# Binder design against a Bacillaceae FLZ-type domain-containing protein

The surface covered on this FLZ-type domain-containing protein from Bacillaceae consisted mostly of strands, rich in hydrophobic side chains and bordered by a helix bearing positive charges. A 63-residue minibinder lay against it, using two helices and the loop between them.

Target sequence: MFVNQKIQKTPIYLVDKEKKESNGHFVQPLLLIEMSGIAGLYNPVSKYIGVVCTTRKELEQRLLSKNLHIKAIPEEQYRFCNSCSEFMQEGYYFETDDSTYCSRDCVDKKVGWKKYLHLYNSGLAFWTTWYNA

Starting binder: MFTEEDEKEIDEMVKFYELEIEKVKNGELEKDEFFDDYPDDEEELIKILRKNAKVNLLFIKNQ

A model of the two together, with the target as the first chain:
Amino acid sequence: MFVNQKIQKTPIYLVDKEKKESNGHFVQPLLLIEMSGIAGLYNPVSKYIGVVCTTRKELEQRLLSKNLHIKAIPEEQYRFCNSCSEFMQEGYYFETDDSTYCSRDCVDKKVGWKKYLHLYNSGLAFWTTWYNA
Amino acid sequence: MFTEEDEKEIDEMVKFYELEIEKVKNGELEKDEFFDDYPDDEEELIKILRKNAKVNLLFIKNQ
């Protein structure tokens, strides 16, 4: 149904300059979504887009009016689920093929939960985190 | 471009956005720093929320 559009997804934190904290950003990661004529912020927890503008520049200007700016999350600190494509900073990791999954349901769909348990007992798959990488 | 099923999903998303906005205004939900400054005018608000819902649906379907 939909025409395949090129969508850029950039995991980010919003940083509040007025707070001047050691991290200077909010804990909740977001995805900056960019496609033709659209720039918006997607919340991977609620799964809704909150702010939508026509350009990234316009979006950044609206955030700046609230003393917020975008800080990109380093690539080593996140993955996208190999089953559902959702952003994650912790999840199931498989040493066998470097694949990652956000939930038991996603593991079960692509690998199978019994196979996961076998690999887990062999030390070849486990839950892990990336946010401190 | 959008099917009748898609239009139903858009309508449901708009209702979700309206409920979330009301929760923030009532103090039942903390305002996220990316929370938009939505207009008070109902007609303008619905235009914005439908735009957001269409973008959300397009993103989900192309993810």

All structures, and every verdict on whether binding rose, fell or held, came from computation rather than measurement. Each round altered the reference, meaning the best design up to that point, which was initially the starting binder.

## Round 1

The binder received tyrosine in place of Phe16 and glycine in place of Phe59. Phe16, in the first helix, had rested against target Tyr48; Phe59, in the second, against target Ile7, Lys9, Ile33 and Tyr42.

Computed binding went down sharply, and the pair was dropped. No reliable bound arrangement emerged. Glycine removes a large hydrophobic side chain and tends to destabilize helices, making it the likelier cause, though the changes were not separated.

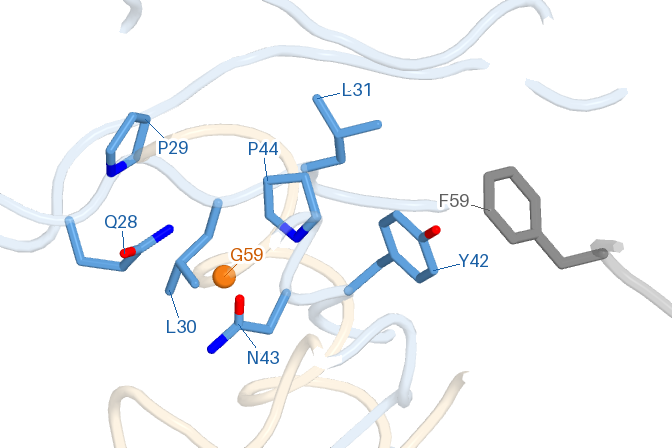
Glycine in place of Phe59, overlaid on the reference pose with target Leu31, Tyr42 and Asn43 (in close-ups, old side chain gray, new orange, target blue). In every panel, a dashed line is a polar contact in that particular model; the text goes by what most predictions agree on, which may be fewer bonds.

## Round 2

Isoleucine went in place of binder Val24, a first-helix residue without lasting target contact.

Computed binding held level, so valine stayed. Isoleucine made no consistent contact either, which probably explains the indifference.

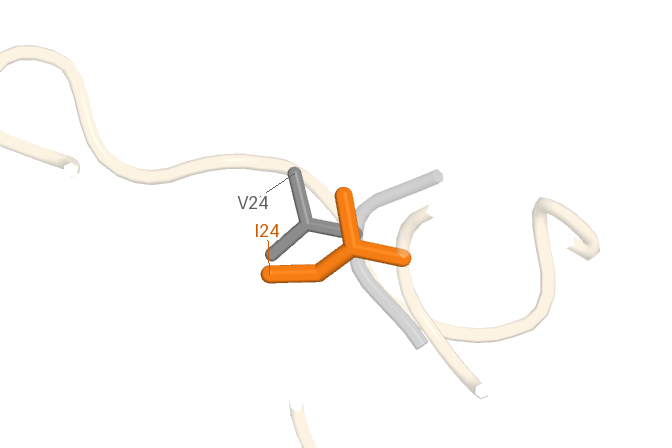
Isoleucine in place of Val24, with no target residue near enough to draw.

## Round 3

This round put leucine in place of binder Phe35 and arginine in place of Phe59. The backbone of Phe35, in the loop, had hydrogen-bonded to target Lys66, while Phe59 had covered the patch around target Ile33 and Tyr42.

The variant was predicted to bind far more weakly and was discarded. It could not be placed on the target with confidence. A positive charge plausibly suits a largely hydrophobic patch beside target Lys9 poorly, but leucine may have contributed.

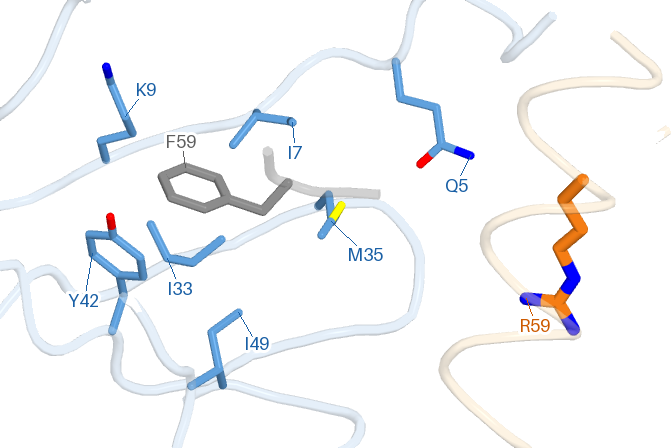
Arginine in place of Phe59, overlaid on the reference pose with target Ile7, Lys9, Ile33 and Tyr42.

## Round 4

The change was serine in place of binder Asn52, which leaned from the second helix onto target Val52.

This was expected to hurt binding, and asparagine remained. The variant's position was uncertain; serine may be too short to keep the contact.

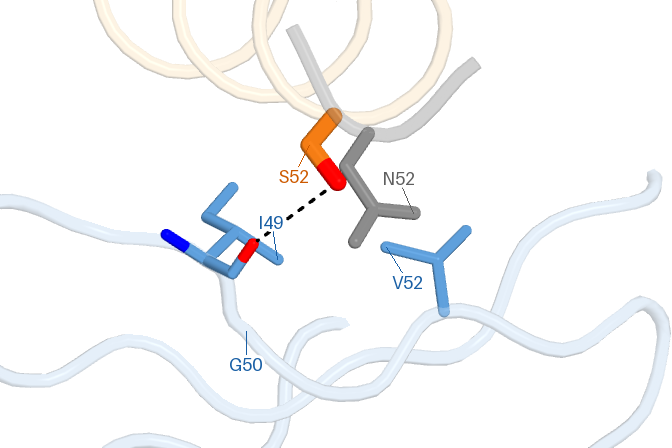
Serine in place of Asn52, with target Ile49, Gly50 and Val52.

## Round 5

The binder's loop took aspartate in place of Glu33, which had lain against target Leu68.

Computed binding hardly moved, and the reference stood. The shorter aspartate only grazed Leu68, suggesting that this contact contributed little.

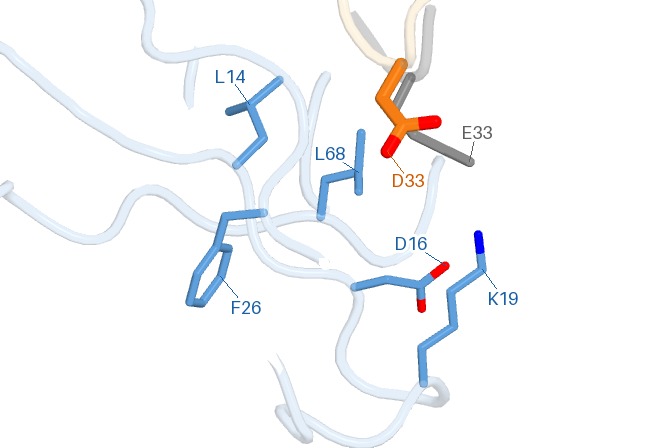
Aspartate in place of Glu33, with target Leu14, Asp16 and Leu68.

## Round 6

Asparagine was tried in place of binder Phe59, the ring resting on target Ile7, Lys9, Ile33 and Tyr42.

The change was predicted to diminish binding greatly and was rejected. Again no dependable pose was found. Because this change came alone, it showed that losing Phe59 could be enough. Glycine, arginine and asparagine all lack the broad nonpolar face that this patch appears to need.

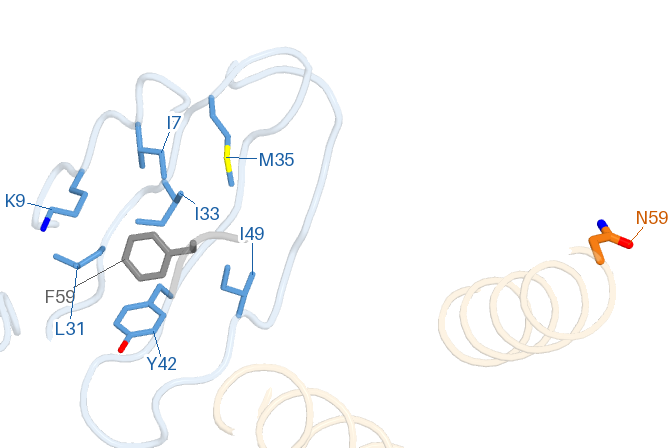
Asparagine in place of Phe59, overlaid on the reference pose with target Ile7, Ile33 and Tyr42.

## Round 7

The second helix received arginine in place of binder Lys51, which just brushed target Val52.

Predicted binding was essentially unchanged, so lysine stayed. Arginine kept both the charge and the marginal contact, apparently adding nothing.

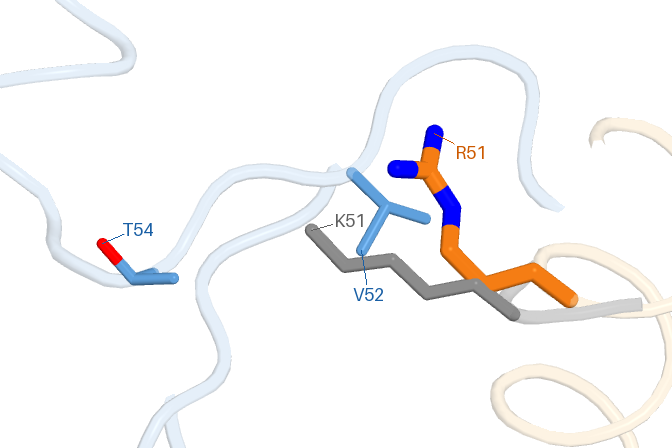
Arginine in place of Lys51, with target Val52 and Thr54.

## Round 8

Tryptophan went in place of binder Phe34, a loop residue nestled against target Leu14, Leu30, Leu41, Gly50 and Val51.

Computed binding went up, and this design became the reference. Tryptophan kept those contacts and also reached target Asn43. Nearby, the backbone of binder Glu33 gained a hydrogen bond to target Lys66, binder Phe35 settled onto target Gly50, and binder Asp36 formed a backbone-to-backbone hydrogen bond with that glycine. The larger ring probably filled the leucine-lined pocket better and seated the whole loop.

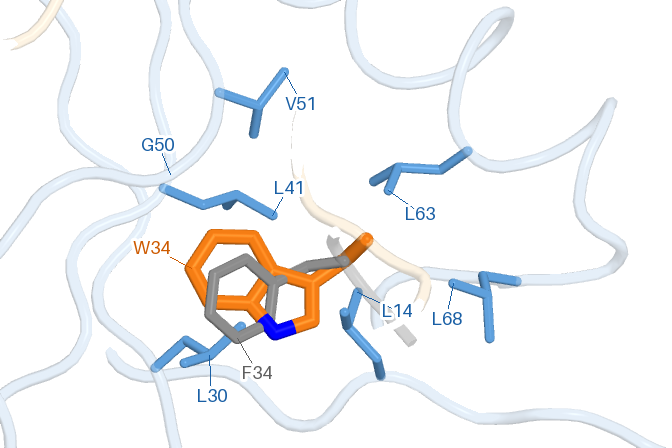
Tryptophan in place of Phe34, with target Leu14, Leu30, Leu41 and Val51.

## Round 9

Next came histidine in place of binder Trp34, the occupant of that pocket.

The variant was predicted to bind more weakly, so tryptophan was retained. Histidine met the pocket only lightly and lost target Leu14, and the neighboring loop contacts gained in round 8 disappeared. A smaller, more polar ring seemed unable to hold the loop down.

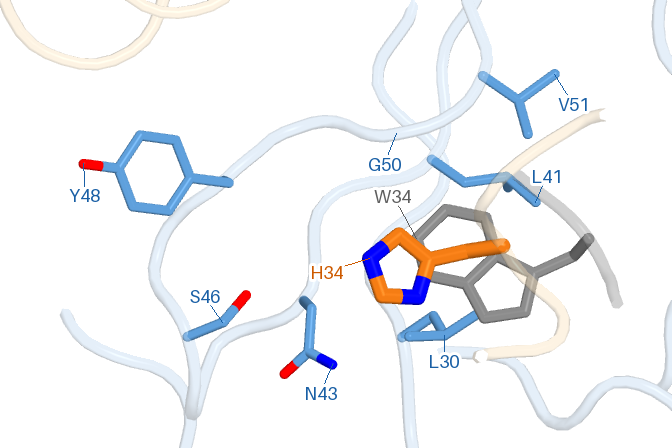
Histidine in place of Trp34, with target Leu30, Leu41, Asn43 and Val51.

## Round 10

The binder took tryptophan in place of Tyr17 and lysine in place of Trp34. Tyr17, in the first helix, had touched target Tyr48 and hydrogen-bonded to the backbone of target Ile49; Trp34 had filled the leucine-lined pocket.

Computed binding went down steeply, and neither change was kept. No trustworthy complex was obtained. Burying a charge among leucines is costly, which points to lysine, although the bulkier residue at 17 could share the blame.

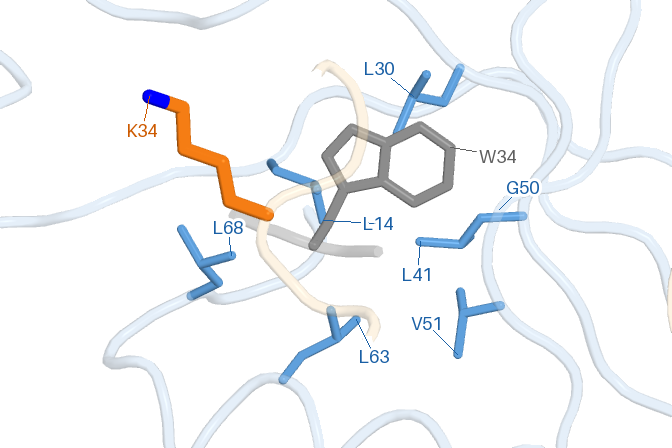
Lysine in place of Trp34, overlaid on the reference pose with target Leu14, Leu30 and Leu41.

## Round 11

Isoleucine was put in place of binder Tyr17, the partner of target Tyr48 and the Ile49 backbone.

The change was predicted to preserve binding and was not adopted. Isoleucine still met Tyr48 but lost the hydrogen bond, while binder Gln63 gained one to the backbone of target Ser85. Either the tyrosine's bond mattered little or the distant gain offset it.

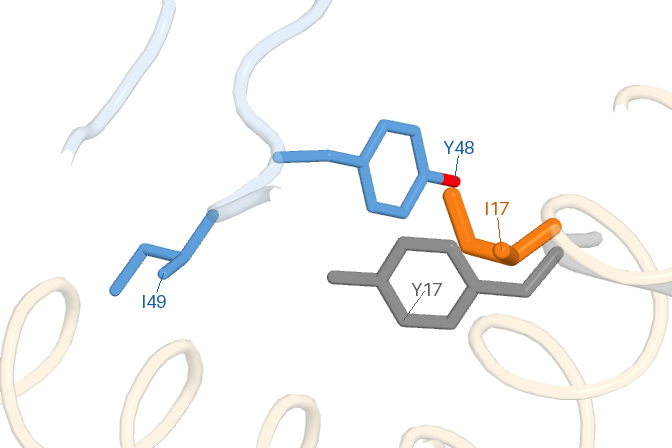
Isoleucine in place of Tyr17, with target Tyr48 and Ile49.

## Round 12

The loop received glutamine in place of binder Phe35, which lay on target Gly50 and hydrogen-bonded through its backbone to target Lys66.

This was predicted to boost binding and was carried forward. Glutamine kept both interactions, while binder Asn56 lost its hydrogen bond to the backbone of target Lys47. These contacts did not explain the gain; perhaps a partly exposed position suited a polar side chain.

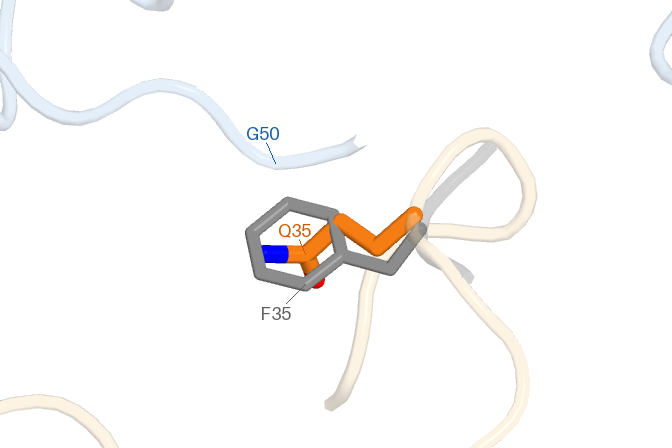
Glutamine in place of Phe35, with target Gly50.

## Round 13

Arginine was again tried in place of binder Lys51, which by now rested more fully on target Val52.

The variant was predicted to bind more tightly and became the reference. Arginine made the same contact, leaving the reason unclear. Since this change had been neutral in round 7, its value may have depended on the altered loop.

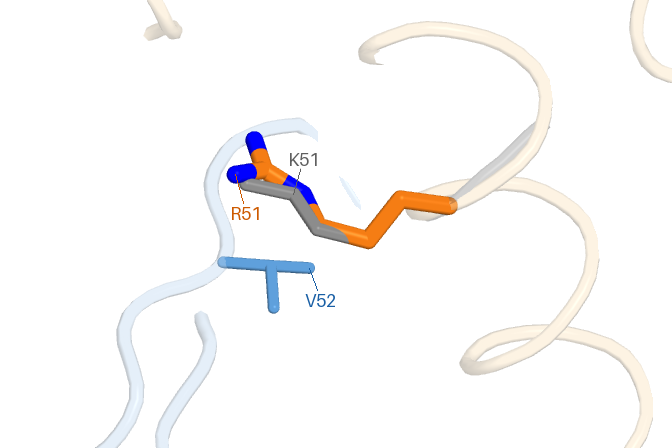
Arginine in place of Lys51, with target Val52.

## Round 14

The binder's second helix took arginine in place of Ile60 and serine in place of Asn62. Ile60 had no persistent target contact, and Asn62 had touched target Ile7.

Together they were expected to help binding, and both were kept. Arginine skimmed target Lys47 and Tyr48, serine stayed on Ile7, and binder Gln63 now lay against target Lys9 and hydrogen-bonded to it. The helix end may have settled better, but neither change could be credited alone.

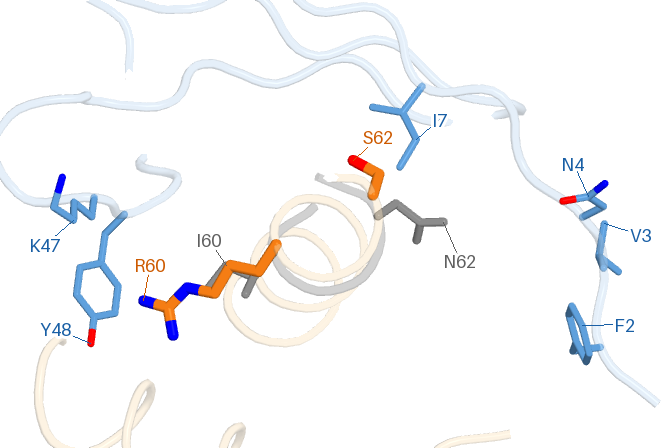
Serine in place of Asn62 and arginine in place of Ile60, with target Ile7, Lys47 and Tyr48.

## Round 15

Tryptophan went in place of binder Phe16, which sat against target Tyr48.

Computed binding stayed about the same, so phenylalanine remained. Tryptophan kept Tyr48 and also reached target Ser46, a small polar residue that probably offered the larger ring little.

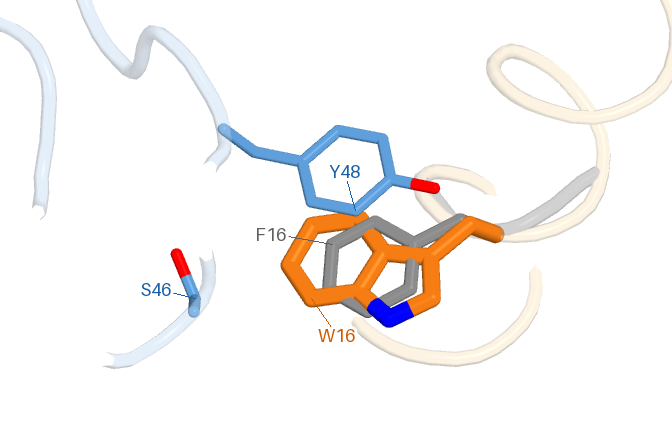
Tryptophan in place of Phe16, with target Ser46 and Tyr48.

## Round 16

Aspartate was again tried in place of binder Glu33, now near the like-charged target Asp16 and hydrogen-bonded through its backbone to target Lys66.

No real shift in binding was predicted, and the reference stood. Aspartate kept the backbone bond and avoided Asp16, but binder Gln35 lost contact with target Gly50. As in round 5, the length of this side chain seemed to matter little.

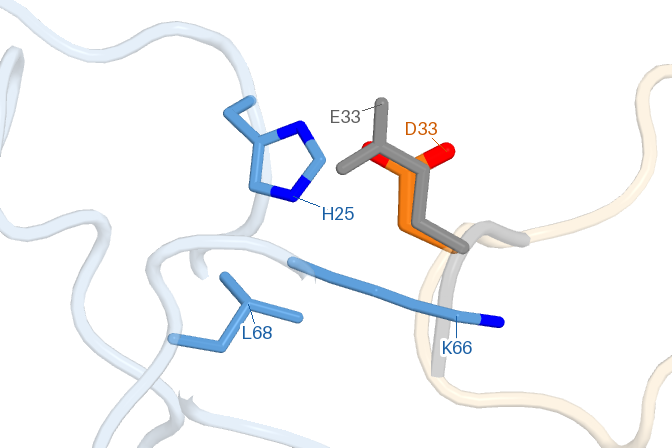
Aspartate in place of Glu33, with target His25, Lys66 and Leu68.

## What the target wants from a binder

The best design came from round 14 and carried Trp34, Gln35, Arg51, Arg60 and Ser62. It was predicted, with a confident interface, to bind far more tightly than the starting binder.

Final binder: MFTEEDEKEIDEMVKFYELEIEKVKNGELEKDEWQDDYPDDEEELIKILRRNAKVNLLFRKSQ

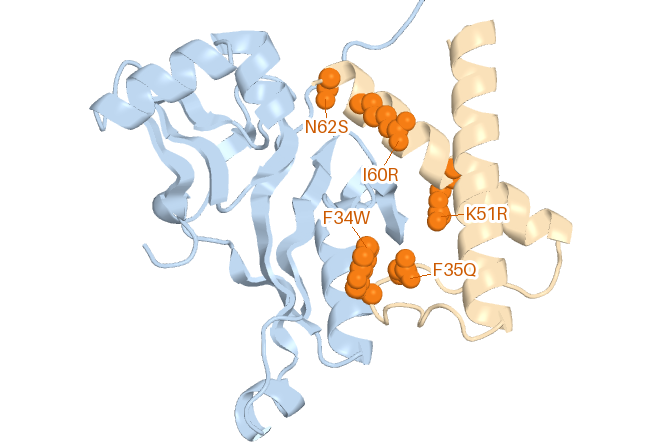
The whole final complex, with the target pale blue, the binder pale orange and side chains that differ from the start as orange spheres.

The predictions favored two aromatic anchors on the binder: tryptophan at 34, in the target's leucine-lined pocket, and phenylalanine at 59, against target Lys9, Ile33 and Tyr42. They argued against small, polar or charged residues at either anchor, and against shortening binder Asn52 to serine.

Around the anchors, binder Met13, Phe16 and Tyr17 gathered on target Tyr48, with some latitude for other hydrophobic residues at 16 and 17. Binder Val55 and Asn56 covered target Ile49, and binder Asp36 and Asp37 formed salt bridges with target Arg62 and Lys66, respectively. Val55, Asn56, Met13 and these aspartates were never varied, so their importance was inferred from the structure alone.

At the edges of the interface, the predictions favored binder Gln35, Arg51 in the later context, and Arg60 together with Ser62, while conservative changes at binder positions 24 and 33 made little difference.